Engineer: An aspartate on a helix sits amid the binding site of our target, a DUF6894 domain-containing protein from Sphingomonas, with a leucine one turn away.

The target is: MPRFYFDLYNGLGLTKDEEGQAAPDEGAARDLAIESIRSLLGDEVQGGELDLRGRVEIKRDTGEVVMQVRFDEAVSVRLPEESRHH

The starting 94-residue minibinder is: MRREELRRIAEWIAETLEEFAIRIFEERGGEEAFRAVERELKELVEEYLPDDPDEKERLYDIIERMKESPPGFRIAFIRVFFRYLKRFLLRLAQ

A model of the two together, with the target as the first chain:
């Protein structure tokens, strides 16, 4: 199975994944990134904060970025004030 | 004094221990450093939440989600862990 690397960009800057993980394809790698973003944001919400500024870069062992997943692509947010005023 | 002192201790623990854990991971990297940080986080849960099973479960769940996520997520999960621990300790100080 191909190996993918998941670098996180957020308010702390870049946290590199130097180990990587095997996944069958880019779709499976994307699903893992989405699941991991949702896990992180869910725990953040439990602590009373939600920060959607961030993204994951998914890379091959060559360093090639095959895709990016933004935090705001992994969740849907509904705000009550906007649906009442428009 | 005790409540105010507990609050100061909670803030110091969260800020100092969080930075220490992050620095260890940044300096060493790899699975050995991660296992050391994981052990330290679990010890903190037992030290500060011995009689609160629901809050212990929440902190242990954060650790498990961190372990299930790619290594690039580890620092972010560590910061979430310490934000939660800090908030809990501040509630005890009230």
């Amino acid at each position: 199975m191909p190996r993918f690397y998941f670098d996180l960009y957020n308010g702390l800057g870049l946290t590199k994944d130097e180990e990587g993980q095997a996944a069958p394809d880019e779709g499976a790698a994307r699903d893992l990134a989405i699941e991991s973003i949702r896990s992180l944001l869910g725990d953040e919400v439990q602590g009373g904060e939600l920060d959607l500024r961030g993204r994951v870069e998914i890379k091959r062992d060559t360093g090639e970025v095959v895709m990016q997943v933004r935090f705001d692509e992994a969740v849907s947010v509904r705000l009550p004030e906007e649906s009442r005023h428009h | 004094m005790r409540r105010e002192e507990l609050r100061r201790i909670a803030e110091w623990i969260a800020e100092t221990l969080e930075e220490f854990a992050i620095r260890i991971f940044e300096e060493r990297g790899g699975e050995e450093a991660f296992r050391a940080v994981e052990r330290e986080l679990k010890e903190l849960v037992e030290e500060y939440l011995p009689d609160d099973p629901d809050e212990k479960e929440r902190l242990y769940d954060i650790i498990e989600r961190m372990k299930e996520s790619p290594p690039g997520f580890r620092i972010a999960f560590i910061r979430v862990f310490f934000r939660y621990l800090k908030r809990f300790l501040l509630r005890l100080a009230q």

Analyst: That aspartate is D43, and the leucine is L40. All structures and binding effects here come from computation, not measurement. Swaps are in the binder, and the partners they touch belong to the target. The template is the best design so far.

Engineer: Hypothetically, would I62H with A76K make binding worse or better?

Analyst: Worse, by prediction. On the binder's third helix, H62 adds a hydrogen bond to D43. On its fourth, K76 reaches L8 as well as L40, but a charge probably sits poorly among leucines. The binder's F73 also loses L8.

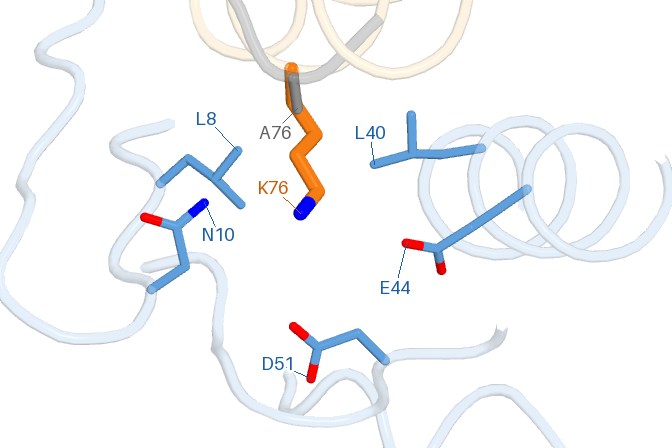
A76K near target L8, L40 and E44, with the old side chain gray, the new orange and target residues blue. Dashes in these pictures mark polar contacts in a single prediction; some don't hold up in repeat predictions, and the text doesn't count them.

Engineer: Explain what F73M with R79S does to binding.

Analyst: It impairs predicted binding. The binder's F73 nestles among L8, S36, I37, L40 and V56, whereas methionine misses L8 and V56, perhaps filling that largely hydrophobic pocket less well. S79 only grazes L12, where arginine rested.

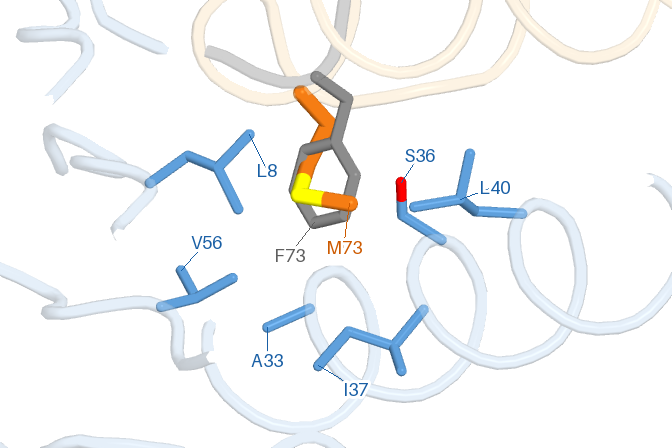
F73M among target L8, I37, L40 and V56.

Engineer: What happens to affinity with E31K and G72S?

Analyst: Predicted affinity rises, making this the template. K31 gives up a backbone hydrogen bond to E19 but removes a close pairing of negative charges. Where glycine made little contact, S72 hydrogen-bonds to the backbone of F6 and lies against T15 and D17. Either swap could be responsible.

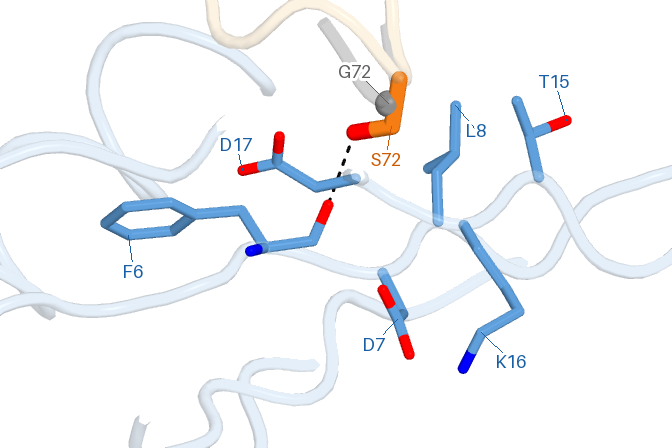
G72S beside target F6, T15 and D17.

Engineer: Are E68M, S69E, S72Q and F77Y together predicted to strengthen or weaken binding?

Analyst: To weaken it greatly. Yet Q72 keeps serine's contacts, E69 bonds to S36 and S39, and Y77 adds hydrogen bonds along the target helix. M68 finds no partner, and the binder's I62, R65 and P70 each lose packing. The new polar bonds may not repay that disturbance.

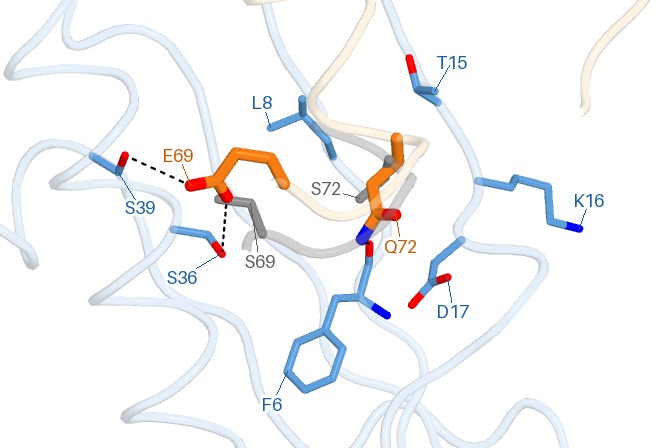
S72Q and S69E near target F6, D17, S36 and S39.

Engineer: True or false: S72D with F77V would boost affinity.

Analyst: False; predicted affinity drops sharply, and no reliable bound arrangement emerges. From the template, I infer that aspartate would face the like-charged D17, while valine would cover less of S39 and L40 than phenylalanine.

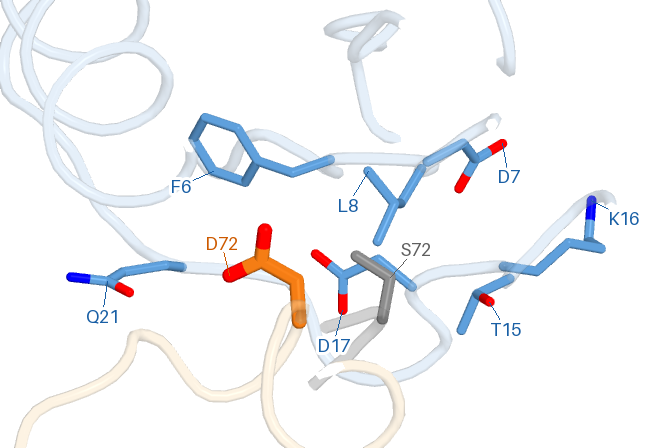
S72D near target F6, T15 and D17.

Engineer: Would the variant with E68D, S72E, Y84W and R87L bind better or worse than the template?

Analyst: Far worse, as modelled, with its placement too uncertain to read contacts. An acid again replaces the serine beside D17, though changes where the binder meets L32, Q46 and G47 could also contribute.

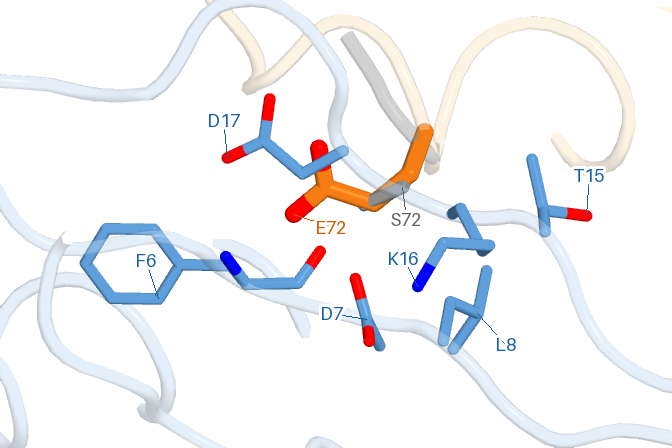
S72E near target F6, K16 and D17.

Engineer: Suppose we combine I62H, F77M, R79F and V80K. Worse or better?

Analyst: Predicted to be worse. H62 bonds to D43, K80 gains a salt bridge to E44, and M77 still touches S39 and L40. F79 loses L12, however, and methionine lacks phenylalanine's broad face, which may offset the gains.

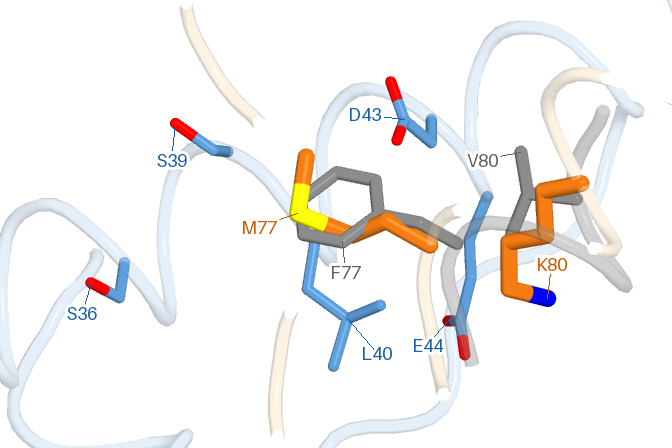
F77M and V80K along target S39, L40, D43 and E44.

Engineer: What do R65Y, E68M, P70N and V80S do to binding?

Analyst: They impair it in the model. Y65 forfeits the salt bridge to D43, and M68 has no lasting contact. N70 trades the loop proline's packing against L32 for hydrogen bonds to Q21 and S36, while S80 bonds to D43. These bonds may be poor substitutes, since polar groups must shed water to form them.

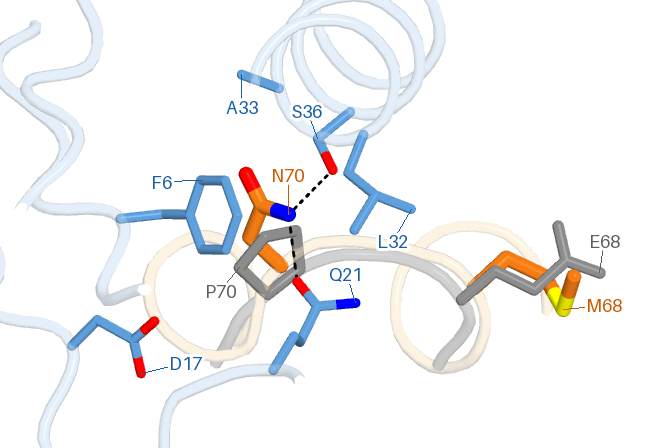
P70N and E68M near target F6, Q21, L32 and S36.

Engineer: What happens to affinity on introducing R58S, I62K, F73H and I75Y?

Analyst: Computed affinity falls steeply, and the binder has no dependable placement. Polar histidine seems ill suited to the pocket lined by L8, I37 and V56, but the other swaps, including loss of the isoleucine against D43, remain suspects.

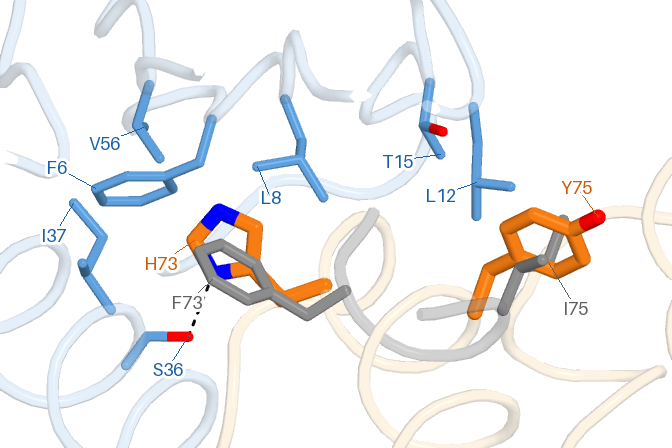
F73H and I75Y near target L8, L12, I37 and V56.

Engineer: Should Y84N with R87N strengthen or weaken binding?

Analyst: It is predicted to strengthen it, and becomes the template. Late in the fourth helix, tyrosine leaned on Q46 and arginine hardly reached G47. Now N84 and N87 hydrogen-bond to the backbones of D43 and G47 respectively, and the binder's R58 bonds to Q46. Short amides seem to suit this end of the target helix.

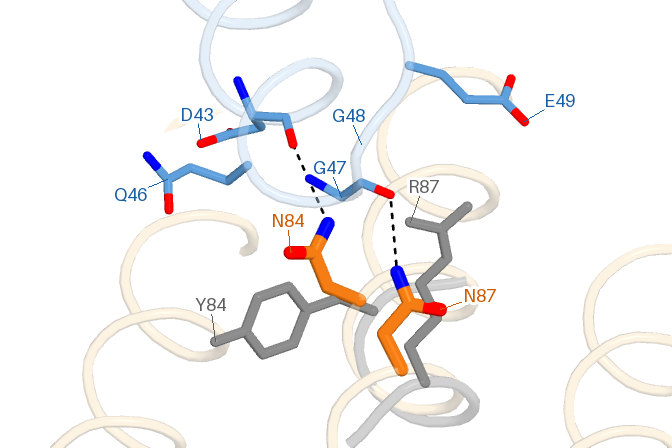
Y84N and R87N beside target D43, Q46 and G47.

Engineer: True or false: R74Q with F77V would raise affinity.

Analyst: False; expected affinity goes far down. Q74 loses only a faint touch on E19, but V77 leaves S39 and scarcely reaches L40. The binder's R65 loses packing too. Valine is probably too short to cover this helix face.

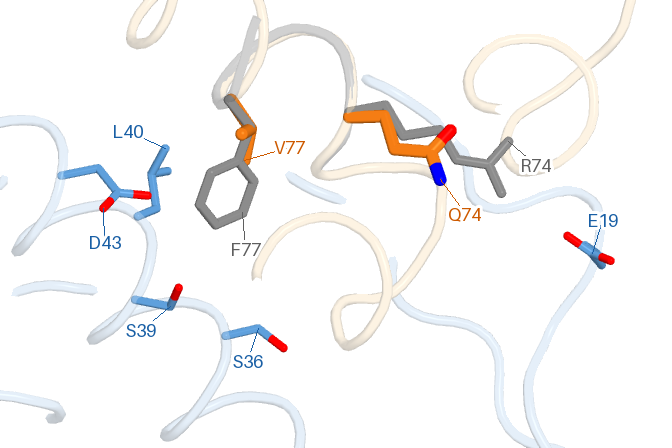
F77V and R74Q with target E19, S39 and L40.

Engineer: Would V80N with R83Y bind better or worse than the template?

Analyst: Worse, the prediction says. N80 bonds to the backbone of L40 but leaves E44. Y83 trades the salt bridge with E49 for a bond to the backbone of G47, and the binder's N84 and N87 lose their hydrogen bonds. That looks like a poor exchange on an acidic surface.

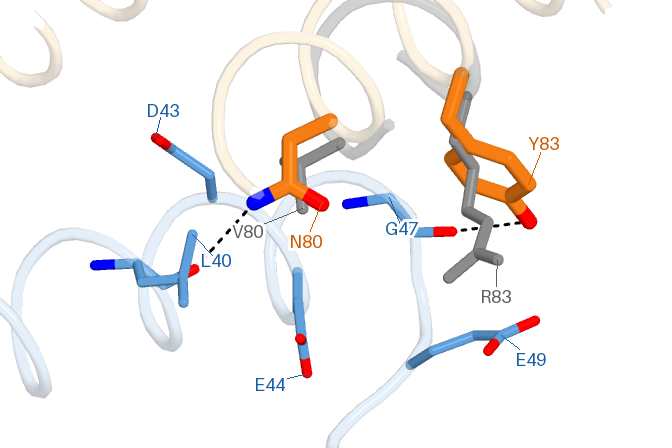
V80N and R83Y near target L40, E44, G47 and E49.

Engineer: Hypothetically, would F25L, E68F, P70L and V80F hurt or help?

Analyst: They hurt predicted binding badly. L25 loses T15, F68 finds nothing to hold, and L70 exchanges L32 for S36. F80 adds L40, but the binder's R58, I62 and R65 all lose contacts. The added bulk may unseat the third helix.

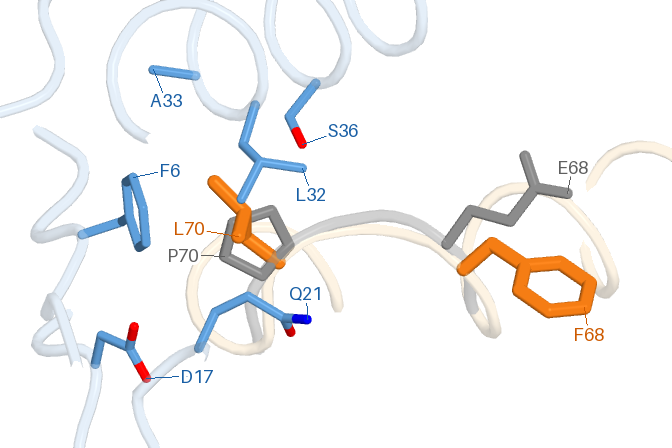
P70L and E68F near target F6, L32 and S36.

Engineer: Explain the effect of T16R, F20K, R65H and L85V.

Analyst: They enhance predicted binding, so this becomes the template. H65 stays against S39 and D43, replacing the salt bridge to D43 with a hydrogen bond. The binder's G30 and S69 gain bonds to E19 and S36. The other swapped positions have no persistent target contact, but could act through the fold, so histidine cannot take sole credit.

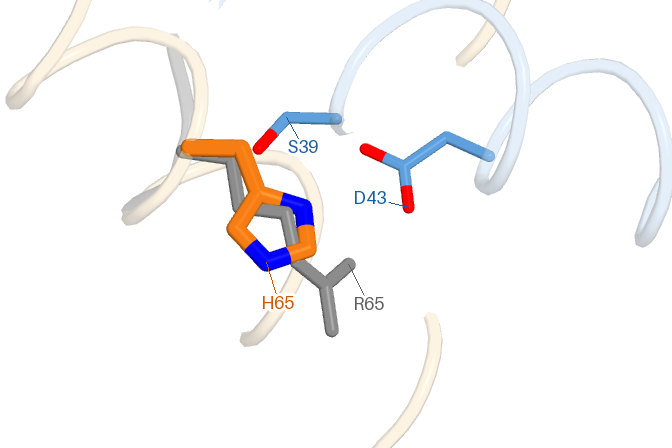
R65H beside target S39 and D43.

Engineer: How does affinity respond to E68R, S69E, F73M and R83N?

Analyst: It falls a long way in the prediction. E69 keeps the bond to S36, and R68 has no steady partner. M73 misses I37 and V56, while N83 loses the salt bridge to E49. Giving up both pocket filling and charge pairing is a plausible cause.

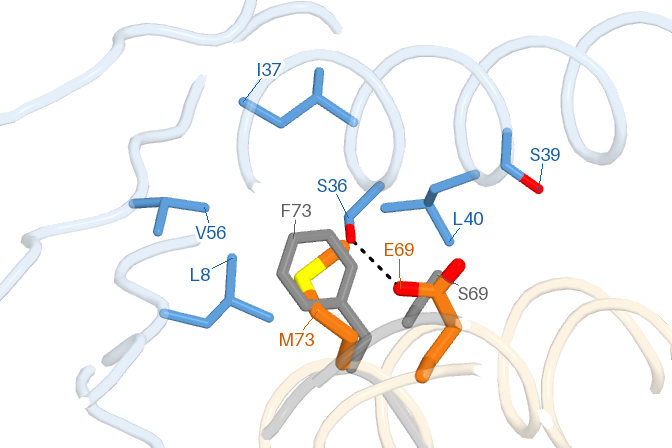
F73M and S69E near target S36, I37, L40 and V56.

Engineer: Is P70Q with R74K predicted to strengthen or weaken binding?

Analyst: To weaken it greatly. Q70 keeps F6 but loses L32, and K74 drops a marginal contact with E19. The hydrogen bonds from the binder's G30 and S69 also disappear. Proline's rigid ring may hold the loop in shape.

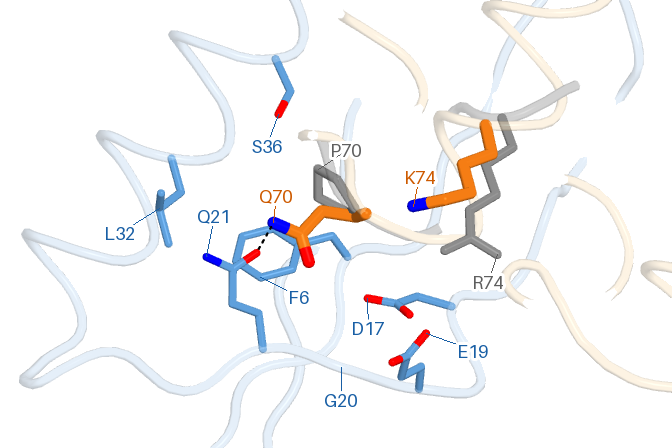
P70Q and R74K near target F6, E19 and L32.

Engineer: True or false: G29A, S69F, P70F and F73W would boost affinity.

Analyst: False; modelled affinity plunges, with no trustworthy docking. Large rings replace the serine bonded to S36, the proline against F6 and L32, and the pocket phenylalanine. Crowding is plausible, though no contacts confirm it.

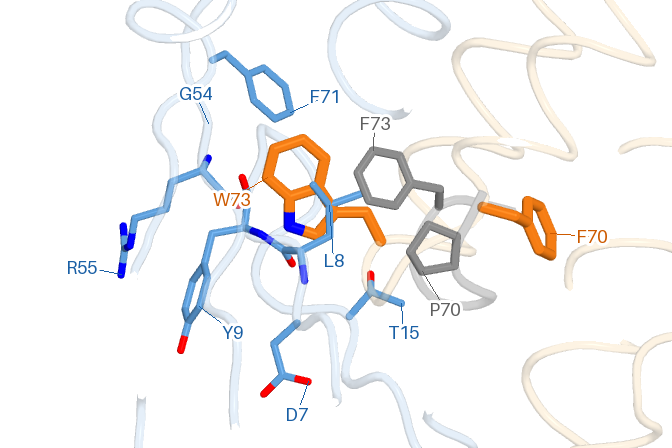
F73W and P70F laid onto the template's pose, with target L8, Y9, T15 and R55.

Engineer: Would P70T with S72L bind better or worse than the template?

Analyst: Much worse by prediction, and the binder shifts. T70 bonds to S36 instead of resting on F6 and L32. L72 moves onto those residues, abandoning T15, D17 and serine's bond to the F6 backbone. The original pair probably helps set the binder's position.

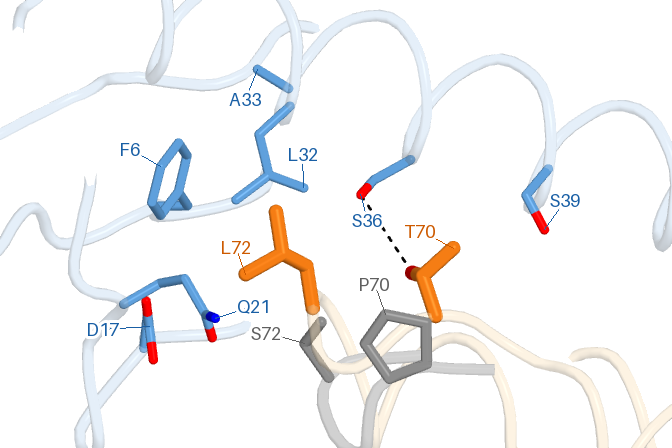
S72L and P70T near target F6, Q21, L32 and S36, with the old binder laid onto the new pose.

Engineer: Would G30A, I62L, R74M and N87I make binding worse or better?

Analyst: Worse, as computed. L62 still meets D43, and M74 loses little. But A30 drops its bond to E19, and I87 cannot reproduce asparagine's bond to the G47 backbone. Those losses at the rim may explain it.

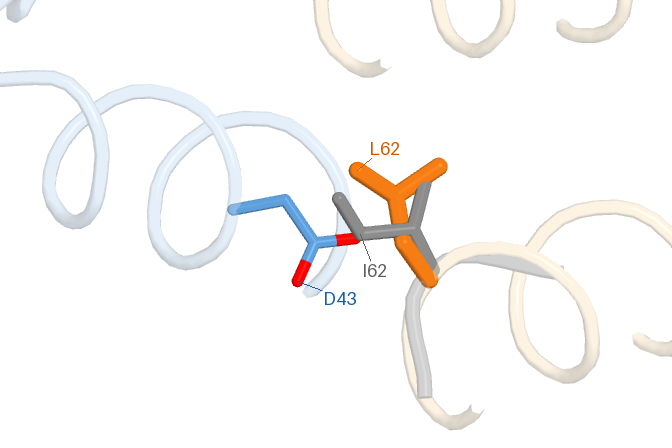
I62L beside target D43.

Engineer: Which design comes out best?

Analyst: The one carrying T16R, F20K, E31K, R65H, G72S, Y84N, L85V and R87N. It is predicted to bind far better than the start, with a confidently modelled interface.

Its sequence is: MRREELRRIAEWIAERLEEKAIRIFEERGGKEAFRAVERELKELVEEYLPDDPDEKERLYDIIEHMKESPPSFRIAFIRVFFRNVKNFLLRLAQ

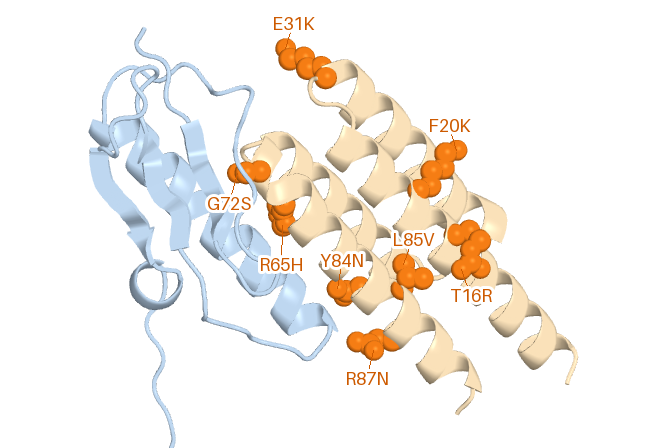
The final complex, with the target pale blue, the binder pale orange and changed side chains as orange spheres.

Engineer: What does this target want from a binder?

Analyst: The predictions favor a hydrophobic center: binder F73 in the pocket around L8, I37 and V56, with F77 and small A76 over L40. Beside it, they favor rigid P70 against F6 and L32, and small, polar S69 and S72 bonding to S36 and the F6 backbone.

Around the target's D43, they favor binder I62 and V80 for packing and H65 for a hydrogen bond. Farther along, positive R83 pairs with E49, while short amides at binder positions 84 and 87 reach the target's backbone.

Since the swaps came in groups, individual preferences remain inferences. The predictions discourage acids facing the target's D17 or E19, bulk at binder position 72, replacing the proline or either central phenylalanine, and buying extra hydrogen bonds at the expense of packing.